# Fitting a helical minibinder to an Aspergillus protein

A tyrosine lies amid a stretch of largely hydrophobic, helical surface on the target, a chitin-binding type-2 domain-containing protein from Aspergillus. A minibinder of 69 residues lays two helices against this surface. All structures and outcomes here come from computation, not from measurement.

The target, possibly one domain of the full protein: MPGSAQPIMGLTASPGHADATTNFQSQNDRSGGCTQPPPNNCDFYKQCLESRYHCGPSGYPIGFGQTFCEKSLVWRSKMSTSGQEWITKTMLCLQEELVPFANGSESQTCSELKQYALGTHAECYVRSGVCTLPIEDWGKILEIVGPALISAPENFKSAFETAGDCLKLYFWLLGKVFHGSTSSLD

The starting binder: GPPTPEQRRVILQIAIATFILQIAEFMHNFVEKTGDPKREARLRGYSALIRYMRRLLRSLRRELRRLRQ

Co-folded model of the target and the binder:
């Protein structure tokens, strides 16, 4: 019955058939979301990365990027005003670092993408101002990253790098004050 | 009255040292919960930092009291 509302799709759409989806996604990349990710939005990971790389639920796009982005949005309202601003800046920083992989300017395996992406976390956190946040916000950040992030050595490395960078900054500031040179800290 | 320049310096030192201590205490608790193969070495490092910062803060608080006489 050609005039009925019968579904025409004879096959279940699968992420594993992404070559056709990737070509369709490349046309949609002109819409700007995969080249200029919007703030407070998590669509980048599935629509721009997973659609191209097909790393699966344990890969970086879905298992880490998407998951952490969505948790950030859930926990954002429980953070201080500065913490909420930090969340927005950090999520943008993390997505913007991955735009070259989303638009095809860089090409990596799923393992290389994961290693690179996790390596950007400490830089993005510090650049967005984590060191100046109230320590209570740090507790919320741990809730966002959760046990899944800290289950593998490369994943919790960013926490130690972030804390180390903050400690270096504060020891540097302490040294400036100890030596009586406070005019440069104004 | 308002704090003198010397009092302000010590107040700043206390504030900075307090935040370093809070970070060290936070990270000590975090490491206790991880399965990191370097867990024991990291705990020793943060414990040493905590002890150092607590001694420094006691000294700075004594100095501030002296300056406020």
């Amino acid at each position: 019955m050609p005039g009925s509302a019968q579904p025409i799709m004879g096959l279940t759409a699968s992420p594993g058939h992404a070559d056709a989806t990737t070509n369709f996604q490349s046309q949609n990349d002109r819409s700007g979301g995969c080249t200029q990710p919007p703030p407070n939005n998590c669509d980048f990971y599935k629509q721009c990365l997973e659609s191209r790389y097909h790393c699966g639920p344990s890969g970086y796009p879905i298992g880490f990027g998407q998951t952490f982005c969505e948790k950030s949005l859930v926990w954002r309202s429980k953070m201080s005003t500065s913490g909420q601003e930090w969340i927005t800046k950090t999520m943008l920083c993390l997505q913007e670092e991955l735009v070259p992989f989303a638009n095809g300017s860089e090409s990596q395996t799923c393992s290389e993408l994961k290693q690179y992406a996790l390596g950007t976390h400490a830089e993005c956190y510090v650049r967005s101002g984590v060191c100046t946040l109230p320590i209570e916000d740090w507790g919320k950040i741990l809730e966002i990253v959760g046990p899944a992030l800290i289950s593998a050595p490369e994943n919790f490395k960013s926490a130690f790098e972030t804390a180390g960078d903050c400690l270096k900054l504060y020891f540097w500031l302490l040294g400036k004050v100890f030596h009586g040179s406070t005019s440069s800290l104004d | 009255g308002p704090p003198t320049p010397e009092q302000r310096r010590v107040i700043l030192q206390i504030a900075i040292a307090t935040f370093i201590l809070q970070i060290a205490e936070f990270m000590h608790n975090f490491v206790e919960k991880t399965g990191d193969p370097k867990r024991e070495a990291r705990l020793r490092g943060y414990s040493a930092l905590i002890r150092y910062m607590r001694r420094l803060l006691r000294s700075l608080r004594r100095e501030l009291r002296r300056l406020r006489q």

That tyrosine is Y170, and binder residues I16, F19 and I20, along with I23, gather around it. Each trial makes one or two replacements in the template, the best design so far.

## Trial 1: Q13K and F19A

Together, Q13K and F19A are far superior by the score. In helix 1, K13 keeps the glutamine's contacts with target L174 and V177 and adds F178, plausibly through its longer hydrocarbon stem. A19 still touches target Y170, while binder D36 loses target F156. This trial alone cannot divide the credit, and both replacements enter the template.

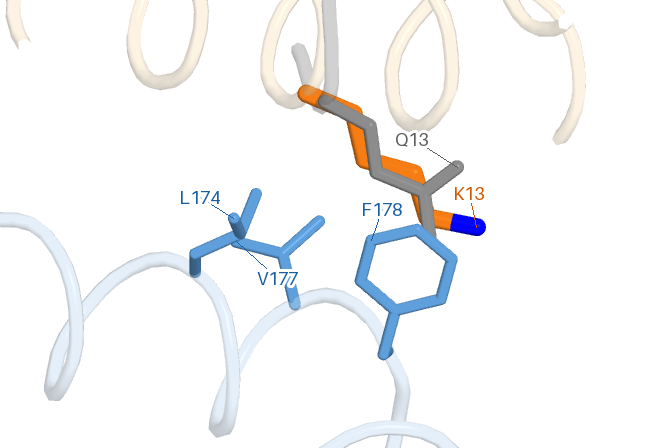
Q13K beside target L174, V177 and F178, with the old side chain gray, the new one orange and target residues blue. These views use one predicted model apiece and draw its polar contacts as dashes; the discussion ignores those that don't recur across predictions.

## Trial 2: K13Q

The reversal K13Q greatly underperforms in silico. Without the lysine against target L174, V177 and F178, the binder cannot be placed reliably. K13 therefore matters in its own right, at least alongside A19, and it stays.

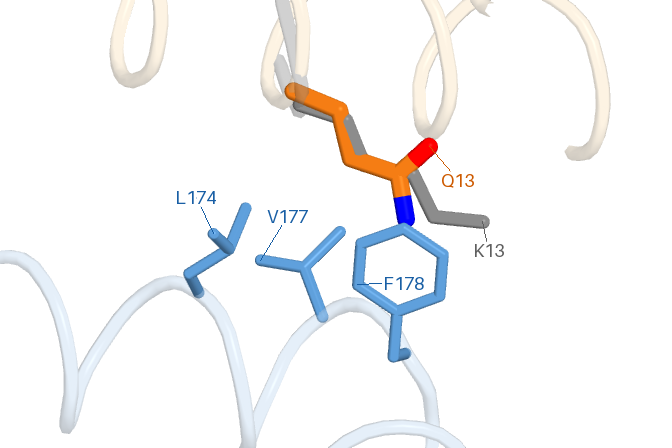
K13Q overlaid on the template's pose, near target L174, V177 and F178.

## Trial 3: Y52I

Y52I is predicted to be harmful. Neither side chain at this helix 2 position touches the target consistently, but binder R9 loses target V177 and binder M53 loses target F171. The effect may be indirect, through how the helices sit together. The template keeps Y52.

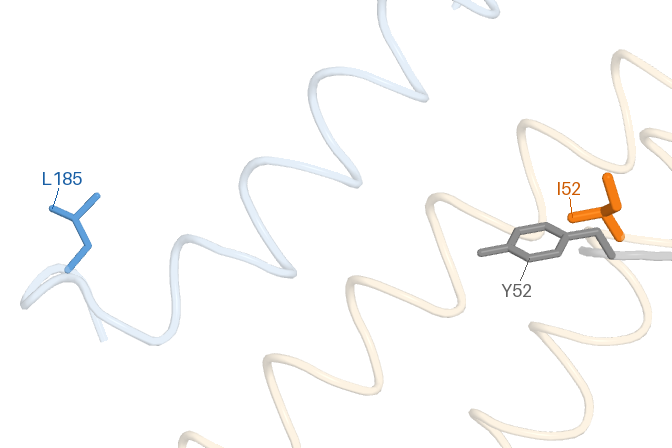
Y52I with target L185.

## Trial 4: K13Q and I23L

Pairing K13Q with I23L is far inferior by the score. Template I23 rests against target W138, L167 and Y170, whereas the variant has no dependable binding geometry. K13Q does comparable damage alone, so this says little about leucine.

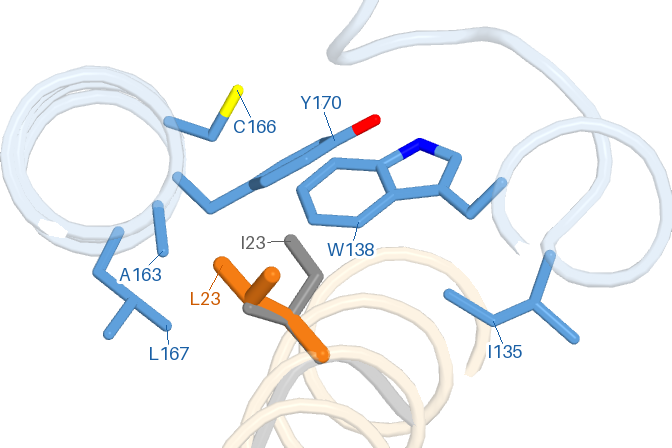
I23L overlaid on the template's pose, near target W138, L167 and Y170.

## Trial 5: I23F and D36V

I23F with D36V is predicted to be strongly deleterious. F23 adds target A163 and C166 to the isoleucine's partners. In the binder's loop, V36 keeps target F160 and, with P37, reaches F156. However, binder I16 and A19 lose target Y170, and R9 loses V177. The bulky ring may lever helix 1 away, although neither replacement is isolated.

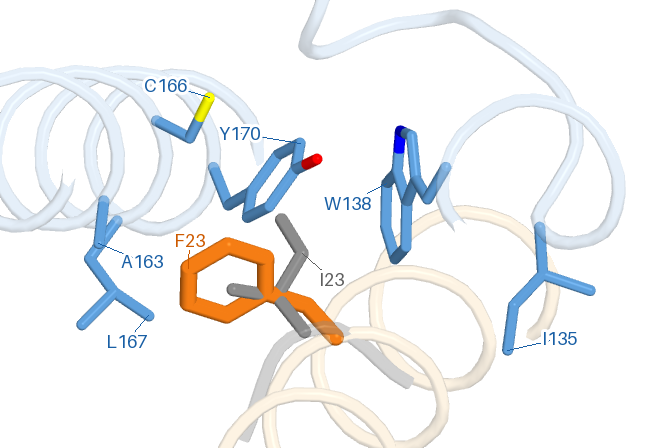
I23F among target W138, A163, C166, L167 and Y170.

## Trial 6: R9E

R9E is predicted to be neutral. The arginine's contact with target V177 gives way to a hydrogen bond from glutamate to target S181. This edge of the interface seems to accept either charge, and the template retains R9.

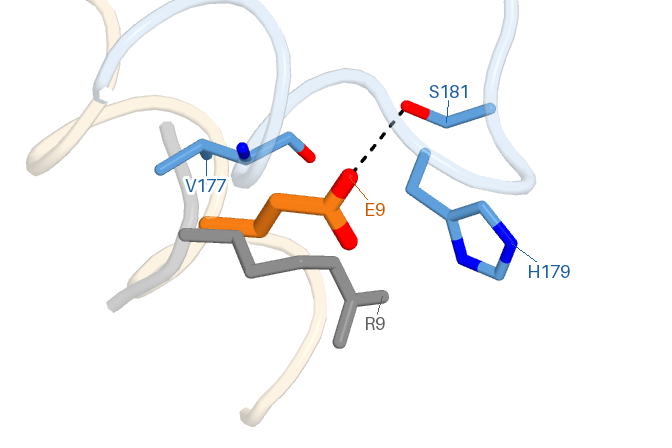
R9E with target V177, H179 and S181.

## Trial 7: R9Y

In silico, R9Y underperforms by a wide margin. The tyrosine loses target V177 and finds no lasting partner. The binder also shifts, separating its F30 from target L149 and its M53 from F171. A flexible, charged side chain may suit this edge better than a rigid ring.

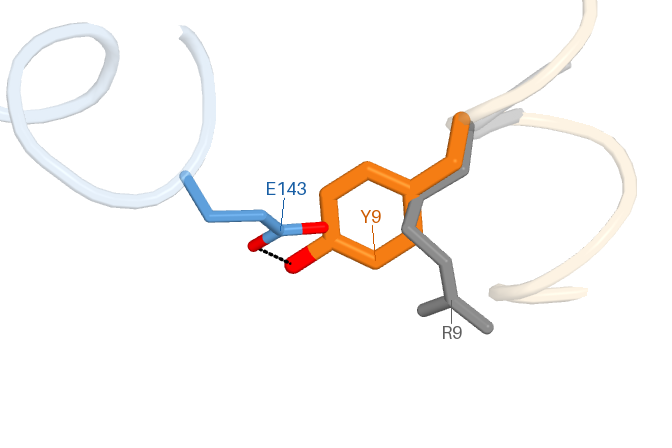
R9Y near target E143, with the old binder overlaid on the new pose.

## Trial 8: I16F

I16F is predicted to be very harmful. The isoleucine nestles among target Y170, L173 and L174, and with phenylalanine no convincing complex forms. Both residues are hydrophobic, which points to size or shape as the difficulty.

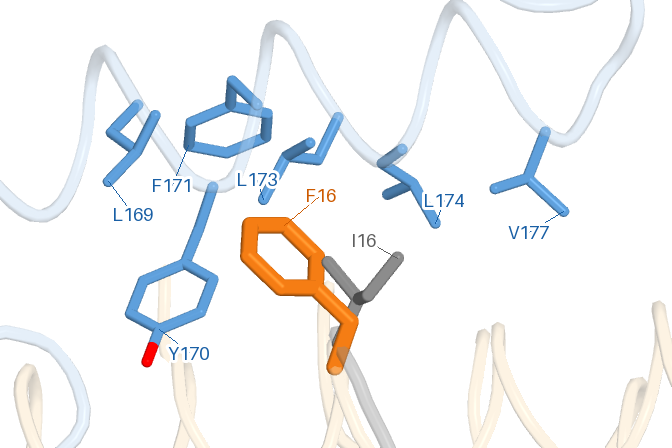
I16F overlaid on the template's pose, near target Y170, L173 and L174.

## Trial 9: M53L

By the score, M53L is far inferior. Methionine reaches from helix 2 to target F171, but leucine makes no consistent contact. Its shorter, branched side chain probably cannot span the gap.

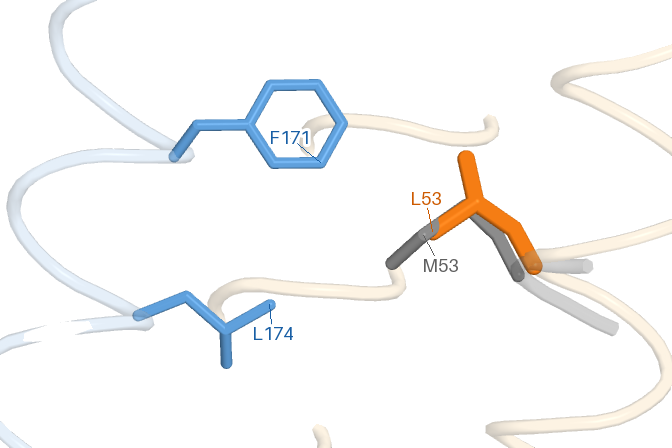
M53L with target F171 and L174.

## Trial 10: F26N

F26N is predicted to be severely deleterious. The helix 1 phenylalanine covers target I135, W138, G139 and L142, and the asparagine variant has no well-defined placement. Glycine leaves room for a ring to lie close to a helix, and a small polar amide would presumably leave this nonpolar patch uncovered.

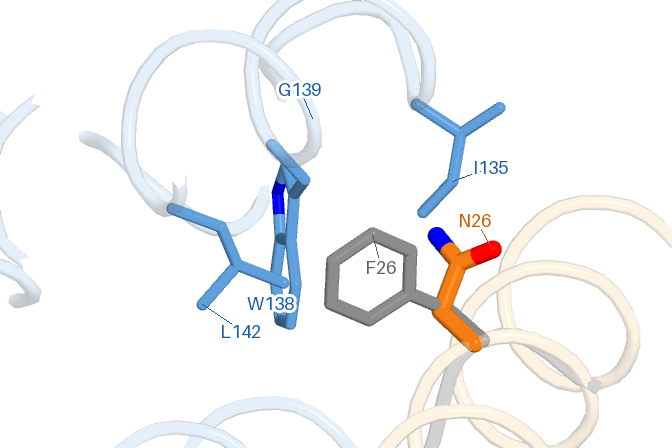
F26N overlaid on the template's pose, near target I135, W138, G139 and L142.

## Trial 11: Q22L and L60Y

The variant with Q22L and L60Y heavily underperforms in silico. In the template, Q22 touches target I135, while L60 in helix 2 has no regular target partner. The variant's position is uncertain, and these contacts do not explain why.

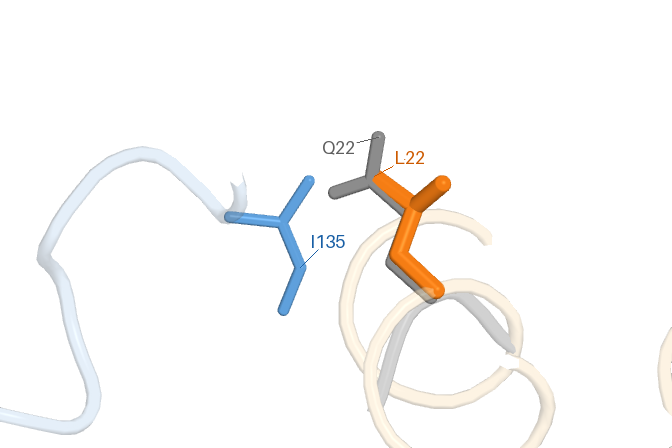
Q22L overlaid on the template's pose, near target I135.

## Trial 12: K13F

K13F is predicted to be highly harmful. Target L174, V177 and F178 might seem natural partners for phenylalanine, yet no reliable complex emerges. Since glutamine also fares poorly, the position may need lysine's combination of reach, flexibility and charge.

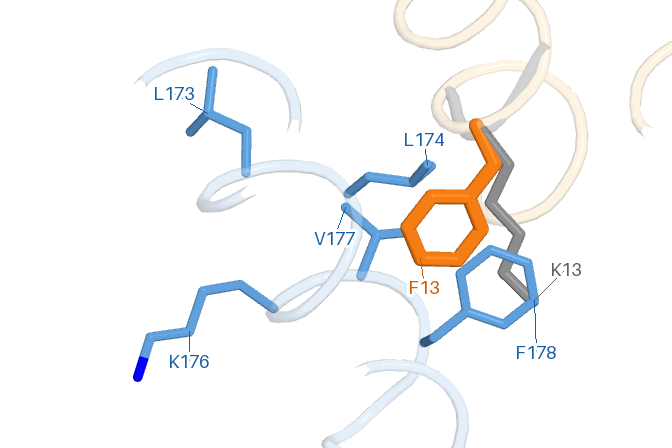
K13F overlaid on the template's pose, near target L174, V177 and F178.

## Trial 13: I16Y and T34Q

I16Y combined with T34Q is much inferior by the score. Template I16 meets target Y170, L173 and L174, and loop residue T34 meets F156, but the variant has no trustworthy placement. The result echoes I16F and fits a lack of room for a ring, though T34Q may contribute.

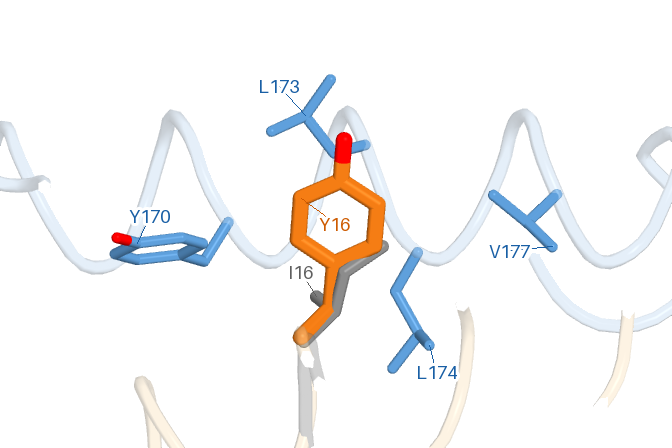
I16Y overlaid on the template's pose, near target Y170, L173 and L174.

## Trial 14: D36A

D36A is predicted to be beneficial. The loop aspartate touches only target F160, whereas alanine touches both F156 and F160, and binder P37 also gains F156. Removing a carboxylate, which is costly to shield from water, probably lets the loop settle against the rings. Valine makes the same contacts in trial 5, suggesting that I23F is the liability there. A36 joins the template.

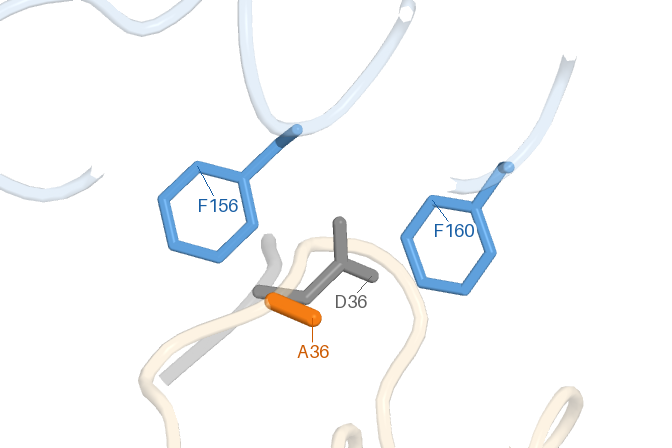
D36A with target F156 and F160.

## Trial 15: F26R and A36Y

With F26R and A36Y, the design greatly underperforms in silico. Its binding geometry is unresolved. Arginine would put a charge on the F26 patch around target W138 and L142, and tyrosine might crowd target F156 and F160, where A36 fits. Either could be responsible.

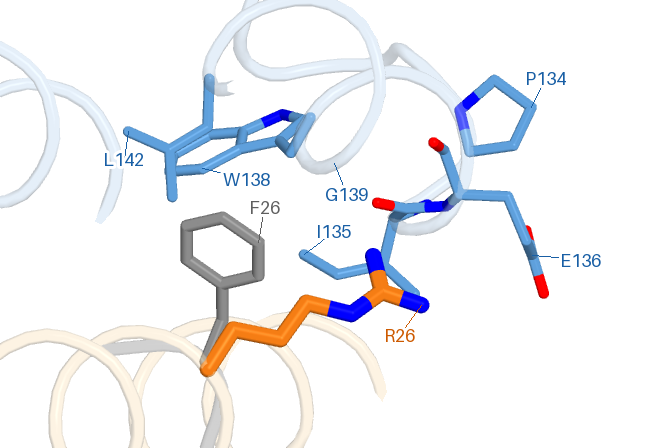
F26R overlaid on the template's pose, near target I135, W138, G139 and L142.

## Trial 16: R9K and I20L

R9K plus I20L is predicted to be strongly deleterious. Template R9 only grazes target V177 and G180, while I20 sits against L167, Y170 and F171. The variant cannot be positioned with confidence. Because position 9 tolerates even glutamate, altered branching at position 20 is the likelier cause, though unproven.

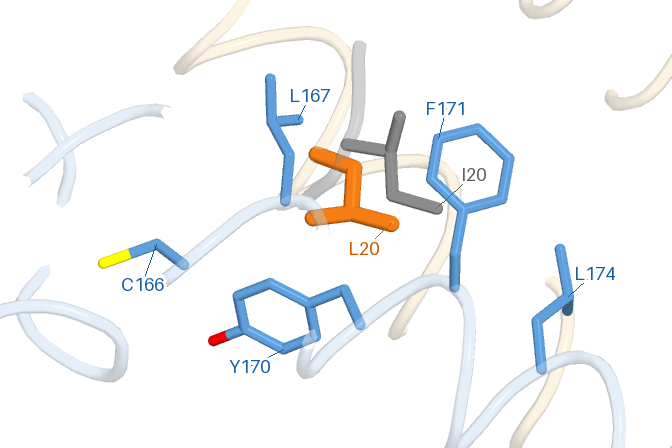
I20L overlaid on the template's pose, near target L167, Y170 and F171.

## Trial 17: A19R

A19R outperforms the template in silico. Arginine keeps the contact with target Y170 and adds hydrogen bonds to the backbone of target C131 and L133. Where a helix gives way to a loop, carbonyl groups are often free to accept such bonds, which probably explains the gain. R19 is carried forward.

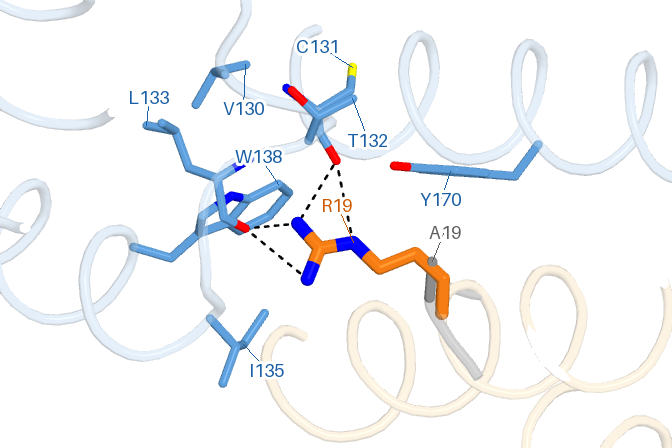
A19R with target C131, L133 and Y170.

## Trial 18: L49G and M53Q

L49G and M53Q together are predicted to be very harmful. In helix 2, L49 contacts target L167 and F171, and M53 shares F171. The variant finds no clear seat on the target. Glycine removes a side chain and tends to loosen helices, while glutamine adds polarity, so both may contribute.

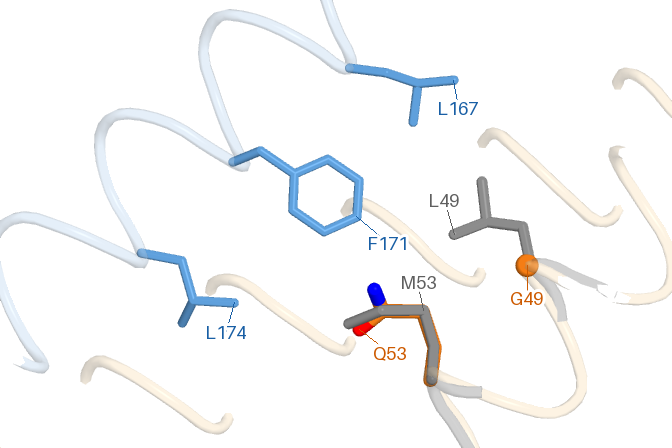
L49G and M53Q overlaid on the template's pose, near target L167, F171 and L174.

## The final design: Q13K, F19R and D36A

The best design is the template from trial 17, which is far superior to the start by the score and has a confidently predicted interface.

Its sequence: GPPTPEQRRVILKIAIATRILQIAEFMHNFVEKTGAPKREARLRGYSALIRYMRRLLRSLRRELRRLRQ

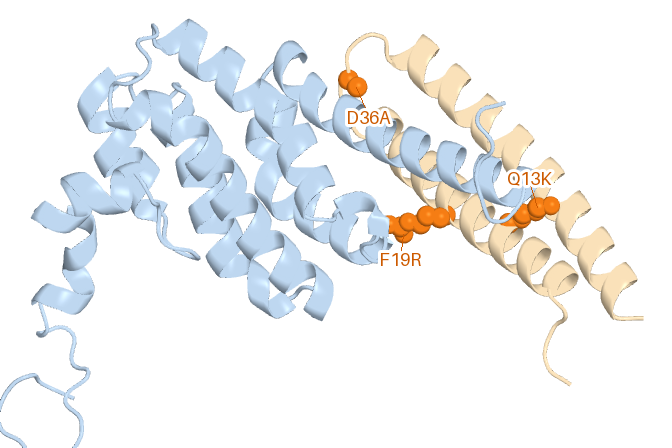
The whole final complex, with the target pale blue, the binder pale orange and side chains that differ from the start as orange spheres.

## What this target wants from a binder

The predictions favor a closely fitted hydrophobic face on helix 1. Isoleucines at 16, 20 and 23 surround target Y170, and F26 covers the patch around target W138. Binder M27, F30 and V31 extend this face to target F160, although no trial varies them. From helix 2, L49 and the long, flexible M53 cover target F171.

Around that core, the predictions favor long side chains with charged tips: K13 lying along target L174, V177 and F178, and R19 reaching the target backbone at C131 and L133. A small nonpolar residue at binder position 36 suits target F156 and F160, while position 9 accepts arginine or glutamate.

The predictions argue against aromatic rings at binder positions 9, 13 and 16, glutamine at 13, a small polar residue at 26, isoleucine at 52 and leucine at 53. Evidence against leucine at 20 and phenylalanine at 23 is less direct, since it comes from paired replacements. Even on this hydrophobic surface, shape and reach appear to count for more than added nonpolar bulk.